A glutamate on a helix of the target, a dodecin domain-containing protein, lies at the heart of this site, ringed by side chains from both chains of an antibody Fv. Beside the helix, the target's strands present a mix of aromatic, polar and charged residues.

Target: MPQKTESFSSRHFSQSNPAGPGQDDVPALLRRVADSIEELGQVWIQDLVLHNEVTADGDWFSVTVYFREESE

Starting design: VH: QVQLVQSGAEVKKPGASVKVSCKASGYTITDYGMNWVRQAPGQGLEWMGEIFPGNGDTYYDEKFQGRVTMTRDTSISTAYMELSRLRSDDTAVYYCARLGYDGGKNSYYWGQGTTVTVSS VL: DIQMTQSPSFLSASVGDRVTITCRASQSIYKYLAWYQQKPEKAPKRLIWKASSLLSGVPSRFSGSGSGTEFTLTISSLQPEDFATYYCQQFYSKPRTFGQGTKLEIK

Folding the sequences together gives this model.
Amino acid sequence: MPQKTESFSSRHFSQSNPAGPGQDDVPALLRRVADSIEELGQVWIQDLVLHNEVTADGDWFSVTVYFREESE
Amino acid sequence: QVQLVQSGAEVKKPGASVKVSCKASGYTITDYGMNWVRQAPGQGLEWMGEIFPGNGDTYYDEKFQGRVTMTRDTSISTAYMELSRLRSDDTAVYYCARLGYDGGKNSYYWGQGTTVTVSS
Amino acid sequence: DIQMTQSPSFLSASVGDRVTITCRASQSIYKYLAWYQQKPEKAPKRLIWKASSLLSGVPSRFSGSGSGTEFTLTISSLQPEDFATYYCQQFYSKPRTFGQGTKLEIK
């Protein structure tokens, strides 16, 4: 029987710059991600993963934020 | 540029279900969380829950747990909120709202609202 | 759940007055507090983020302060277009909760 991971270890969302001009602007992306994280409120950030997709129009970056909410 | 356009008004009987849609344009729906907030006539705002459309992950306020389902169809850039076993006190305007940035600070883009009336 | 209690529930004031609306959280929410303005039959509009950061396009007569459990929204010189209902909202933890609202009427 294949071994499968069935745990939900975190919640997550991804953000990218809009496609087109500015899609490769990592500083702008990181600022928006920081603001998004602040809007999460009290959370435990588990990981931030920057991903680059190379497109015909150049690099297109995204960040995935993995988080777990604190107990109430 | 960002627009959230919600489905039209609904009139329902107690015990029925309603499914409100929220169609997003001007951005990639999977990049941002979507919140659902309602407001009964003459009353305050009530947060119902959220969905992250990229992975479908949800969080519901406990008072709606078991009656609310939030989903999305990313192929048509649309989020949905379904509320079942409707009661007269579910009469409200239902809003979708997506996190936005305004001058480097967080705001929200709101749909126009969907009036749901539950009457016998 | 974190309860948010606004005071007063209703406020009547004249153009030019300084008005203050308070919001109290049932536990510390640090600075994770937003203020909204809602006019009749419209979606709410966020005015202030993180207790004190004024959003673009919001008149400078609006200001917010506080941290922990007690917060205020101040309008330094009330204008006719400020008649609306104001809500505080915590975003420290889930579920997100709003205050019951303060209806501001202009004499």

Every structure and effect described here is computed, not measured. Numbering runs sequentially along each chain and follows no antibody scheme.

The glutamate is target Glu39. At the start, it forms a salt bridge with light-chain Arg46 and hydrogen bonds with light-chain Trp49 and heavy-chain Asn106 and Tyr108.

## Trial 1

If heavy-chain Phe52→Tyr is introduced, the predicted verdict for binding is impairment. The phenylalanine, in CDR-H2, rests against target Arg11, Phe13 and Phe67. The variant cannot be placed reliably, so no contact explains the cost of the added hydroxyl in this background. The starting design stays.

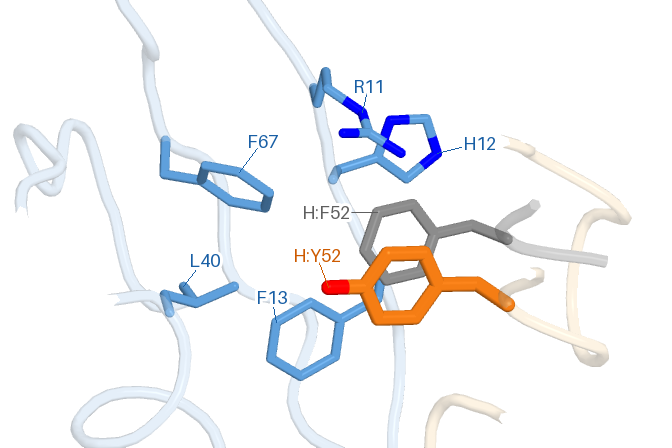
Heavy-chain Phe52→Tyr near target Arg11, Phe13 and Phe67, with the old side chain gray, the new one orange and target residues blue. These views use one predicted model apiece and draw its polar contacts as dashes; the discussion ignores those that don't recur across predictions.

## Trial 2

With heavy-chain Glu50→Gln, Thr58→Glu and Asn106→Lys plus light-chain Pro95→Ile, the binder is predicted to grip far worse. Heavy-chain Glu50 pairs with target Arg11, and heavy-chain Asn106 hydrogen-bonds to target Asp35 and Glu39; the other positions hardly engage. Losing those polar links may matter, but the variant's placement is uncertain and no swap is isolated. None is kept.

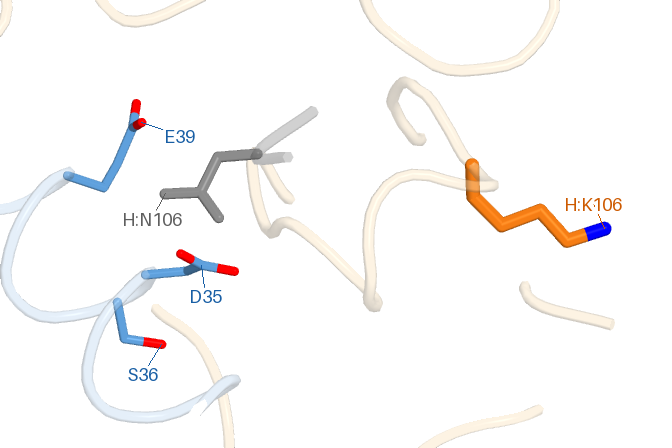
Heavy-chain Asn106→Lys, laid onto the earlier design's pose, near target Asp35, Ser36 and Glu39.

## Trial 3

In this binder, heavy-chain Asp31→Ser and Gly104→Ser with light-chain Tyr32→Arg and Trp49→Phe sharply reduce predicted binding. Light-chain Tyr32 covers target Gly41, while light-chain Trp49 lies against target Glu38 and donates a hydrogen bond to Glu39, which phenylalanine cannot do. No dependable complex emerges to separate the effects, and the set is dropped.

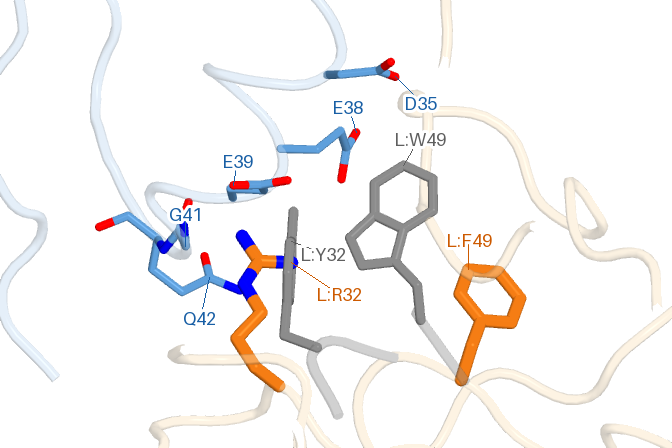
Light-chain Tyr32→Arg and Trp49→Phe near target Glu38, Glu39 and Gly41.

## Trial 4

If heavy-chain Asp31→Gln is introduced, binding is expected to stay about the same. This CDR-H1 position trades a hydrogen bond to target Ser16 for one from its own backbone to target Gln15. Elsewhere, packing grows while CDR-H3 loses hydrogen bonds, and these shifts may cancel. The aspartate stays.

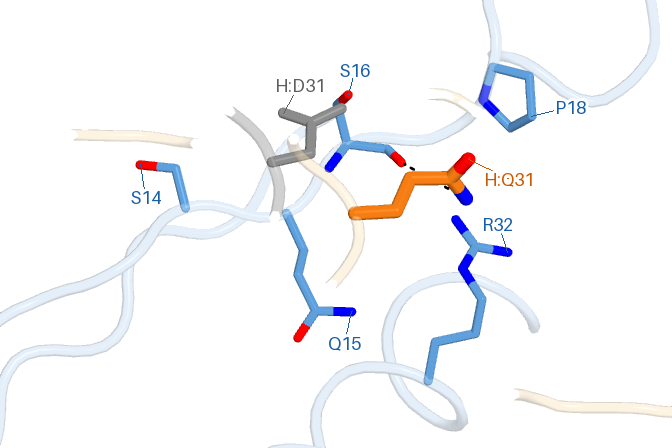
Heavy-chain Asp31→Gln near target Ser14, Gln15 and Ser16.

## Trial 5

With light-chain Lys50→Arg, the modelled grip is far worse. The lysine, in CDR-L2, lies along target Glu38 and forms a salt bridge with it. Arginine keeps the charge, so its broader tip may be the problem, though there is no trustworthy structure to confirm this. The lysine is retained.

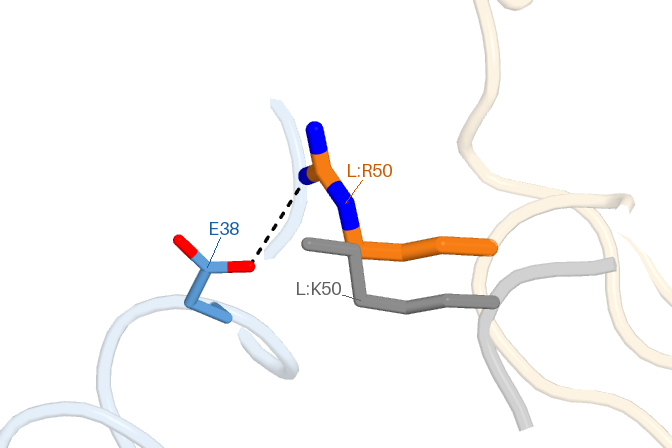
Light-chain Lys50→Arg beside target Glu38.

## Trial 6

In this binder, heavy-chain Gly33→Phe greatly boosts predicted binding. Glycine makes no lasting contact from this CDR-H1 position, whereas the new ring meets target Phe13, Leu40 and Phe67. Burying this hydrophobic patch between strands and helix probably outweighs the losses nearby, including heavy-chain Phe52's contact with target Phe67. This becomes the best design so far.

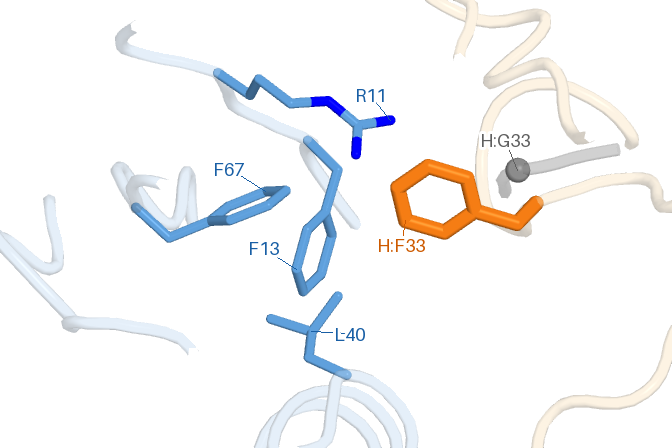
Heavy-chain Gly33→Phe among target Phe13, Leu40 and Phe67.

## Trial 7

If heavy-chain Tyr32→Asn and light-chain Trp49→Tyr, Leu55→Gln and Phe91→Gln are introduced, the computed verdict is severe impairment. Beforehand, heavy-chain Tyr32 hydrogen-bonds to target Arg32, and light-chain Trp49 and Phe91 flank target Glu39. Shrinking this aromatic surface is a plausible cause, but the variant has no reliable pose and the swaps cannot be separated. All are discarded.

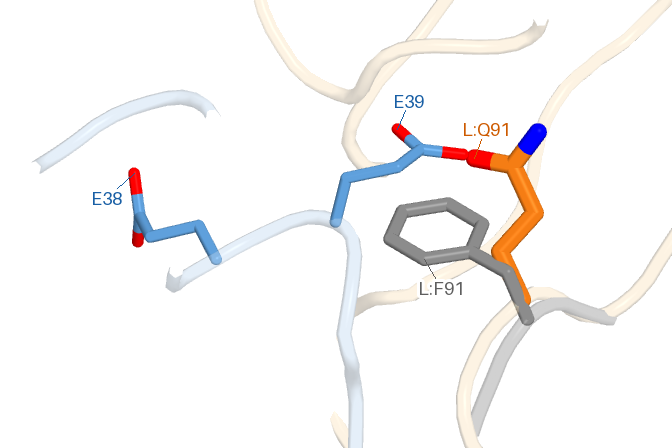
Light-chain Phe91→Gln, laid onto the earlier design's pose, near target Glu38 and Glu39.

## Trial 8

With light-chain Arg96→Asn, the binder is expected to hold the target less well. Arginine reaches from CDR-L3 to hydrogen-bond with the backbone of target Glu39 and Leu40. Asparagine, apparently too short, makes no steady contact. Light-chain Lys94 picks up a bond to the target Leu40 backbone, evidently without making up the loss. The arginine stays.

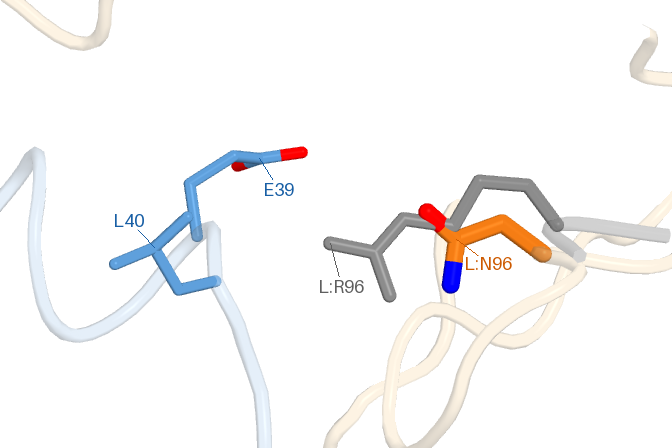
Light-chain Arg96→Asn near target Glu39 and Leu40.

## Trial 9

In this binder, heavy-chain Leu99→His boosts computed binding. In the best design so far, this CDR-H3 leucine only grazes target Glu39. Histidine settles against it, and heavy-chain Asn106 gains a hydrogen bond to target Asp35. A polar ring likely suits this acidic helix face better than a hydrocarbon does. The swap is carried forward.

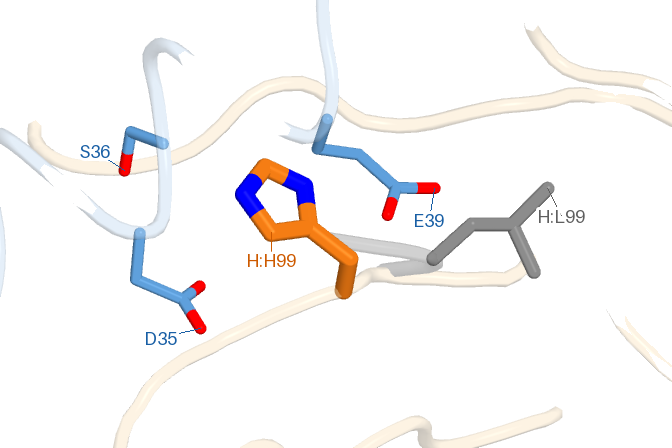
Heavy-chain Leu99→His near target Asp35, Ser36 and Glu39.

## Trial 10

If heavy-chain Tyr32→His, Phe33→Tyr and His99→Leu are introduced with light-chain Trp49→Tyr, the prediction is a large impairment. The set undoes the histidine's gain, adds a hydroxyl at the hydrophobic patch, and alters the partners of target Arg32 and Glu39. Any of these could contribute, and the new complex is too uncertain to say which. Nothing is kept.

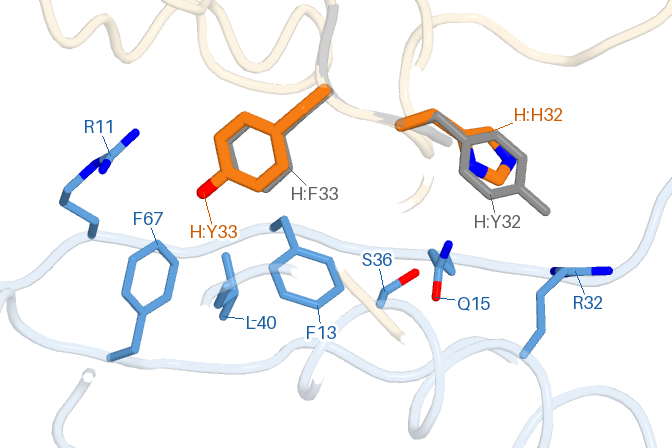
Heavy-chain Phe33→Tyr and Tyr32→His, laid onto the earlier design's pose, near target Phe13, Arg32, Leu40 and Phe67.

## Trial 11

With heavy-chain Asp57→Ile, the predicted grip is far worse. Both side chains touch target Arg11 from CDR-H2, but only aspartate forms a salt bridge. Hydrogen bonds from other binder residues to target His12 and Ser16 also disappear. Packing seems a poor substitute for charge here, and the aspartate remains.

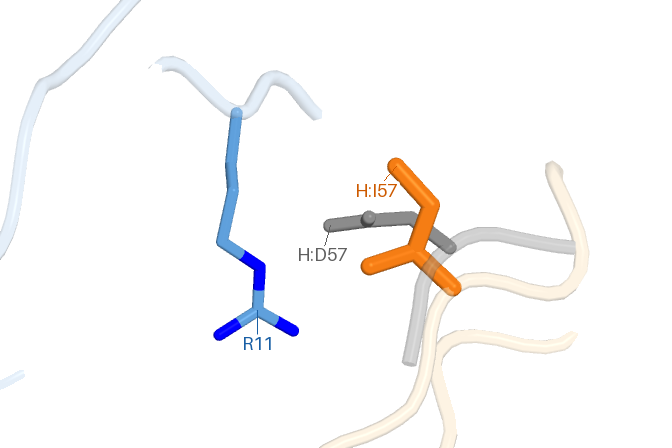
Heavy-chain Asp57→Ile beside target Arg11.

## Trial 12

Together, heavy-chain Phe33→Leu, Phe52→Asn, Asn55→Pro and Tyr108→Phe greatly reduce modelled binding. The leucine only brushes target Arg11 and Leu40, and the new asparagine bonds to the target His12 backbone instead of covering Phe13. Proline touches target His12 without hydrogen bonding, while heavy-chain position 108 stays marginal. Uncovering the hydrophobic patch is the likeliest shared cause. The set is dropped.

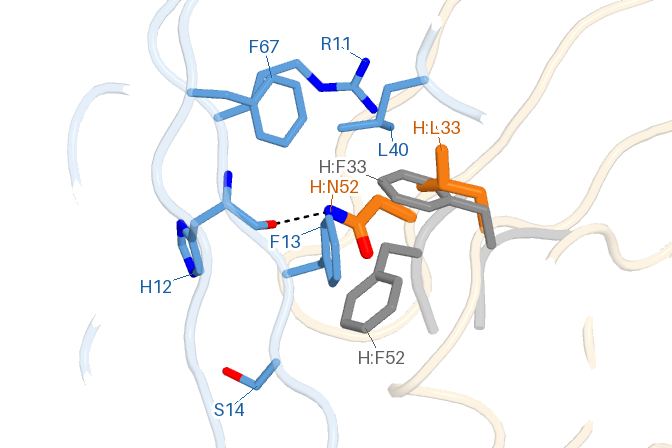
Heavy-chain Phe33→Leu and Phe52→Asn near target His12, Phe13, Leu40 and Phe67.

## Trial 13

If light-chain Tyr32→Asn is introduced, binding is expected to suffer. The CDR-L1 tyrosine lies over target Gly41, whereas asparagine scarcely reaches it, and light-chain Lys50 loses its packing against target Glu38. Glycine leaves the backbone exposed, which probably suits a broad ring. The tyrosine stays.

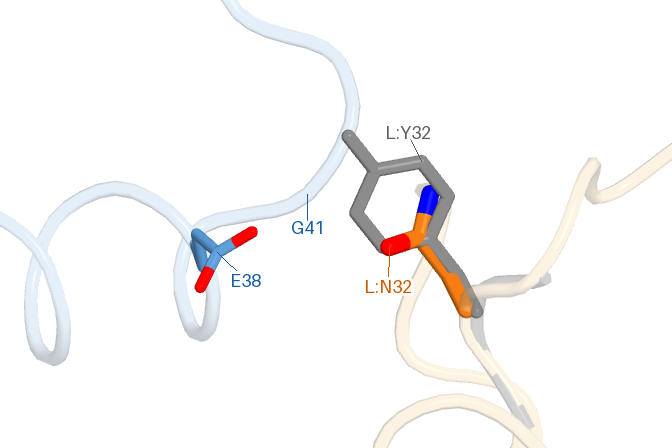
Light-chain Tyr32→Asn near target Glu38 and Gly41.

## Trial 14

With heavy-chain Ile29→Phe, Asp31→Gln, Phe52→Tyr and Thr58→Asp, the binder is predicted to grip better. Glutamine keeps the aspartate's contacts and adds a hydrogen bond to target Ser16. Tyrosine stays on target Phe13 and bonds to the Ser14 backbone. Heavy-chain positions 29 and 58 make little or no contact, and heavy-chain Phe33 loses its packing on target Leu40.

Tried singly in the starting design, the glutamine is about neutral and the tyrosine unfavorable. Their changed surroundings, including heavy-chain Phe33, may account for the difference, but no single swap earns the credit. All four are carried forward.

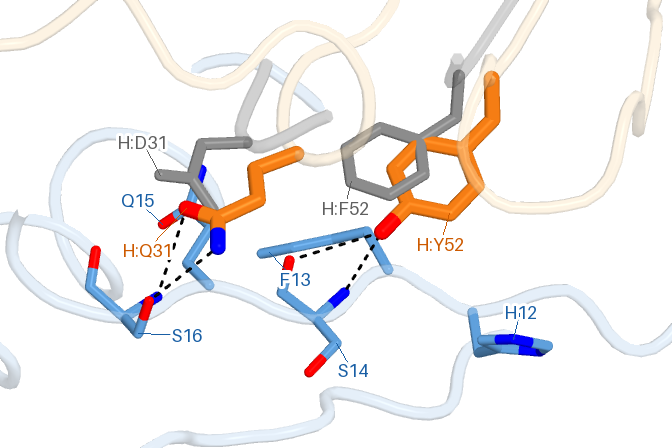
Heavy-chain Asp31→Gln and Phe52→Tyr near target Phe13, Ser14, Gln15 and Ser16.

## Trial 15

In this binder, light-chain Lys50→Asn reduces predicted binding. Asparagine still touches target Glu38, but a neutral hydrogen bond replaces the salt bridge, and several heavy-chain contacts rearrange. Alongside the arginine result, this suggests that both the charge and the shape of lysine matter. The swap is not kept.

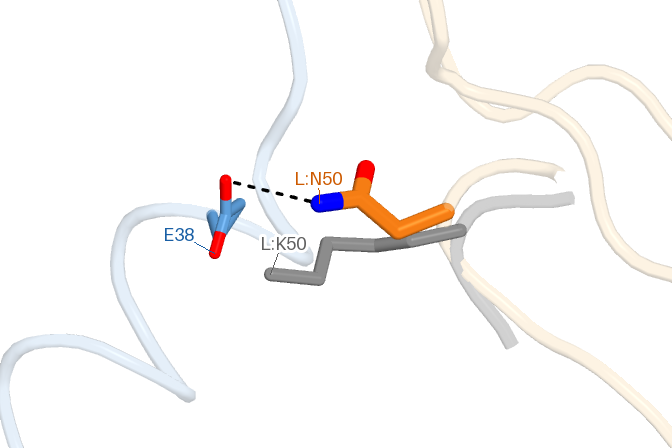
Light-chain Lys50→Asn beside target Glu38.

## What the target wants

The best design overall comes from trial 14 and is predicted to bind far better than the start, with a confidently modelled interface. It carries heavy-chain Ile29→Phe, Asp31→Gln, Gly33→Phe, Phe52→Tyr, Thr58→Asp and Leu99→His, and an unchanged light chain.

Final design: VH: QVQLVQSGAEVKKPGASVKVSCKASGYTFTQYFMNWVRQAPGQGLEWMGEIYPGNGDDYYDEKFQGRVTMTRDTSISTAYMELSRLRSDDTAVYYCARHGYDGGKNSYYWGQGTTVTVSS VL: DIQMTQSPSFLSASVGDRVTITCRASQSIYKYLAWYQQKPEKAPKRLIWKASSLLSGVPSRFSGSGSGTEFTLTISSLQPEDFATYYCQQFYSKPRTFGQGTKLEIK

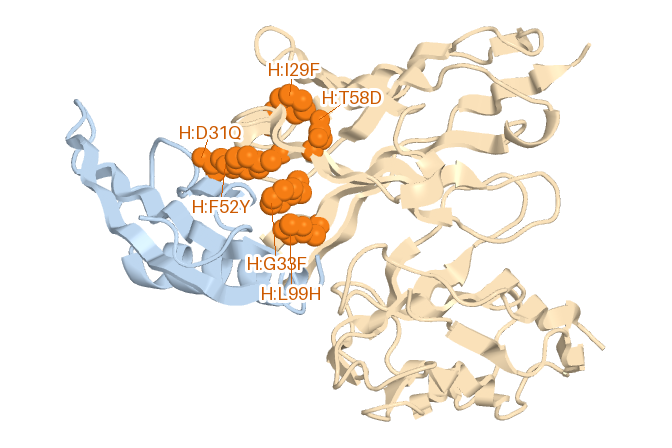
The whole final complex, with the target pale blue, the binder pale orange and side chains that differ from the start as orange spheres.

On the strands, the predictions favor aromatic cover for target Phe13 and Phe67, above all from phenylalanine at heavy-chain 33. A second ring at heavy-chain 52 accompanies it, with tyrosine's value apparently depending on its neighbors. Target Arg11 calls for a negative charge at heavy-chain 57 and also pairs with heavy-chain Glu50.

Along the helix, they favor histidine at heavy-chain 99 against target Glu39, lysine at light-chain 50 for target Glu38, and a long hydrogen-bond donor, arginine, at light-chain 96 for the target backbone. Just beyond, they prefer tyrosine at light-chain 32 over target Gly41.

The predictions argue against neutralizing these salt bridges, shortening the side chains that reach the target backbone, or treating arginine as interchangeable with lysine. Light-chain Trp49 also seems worth keeping: every variant replacing it fares far worse, though always in the company of other swaps.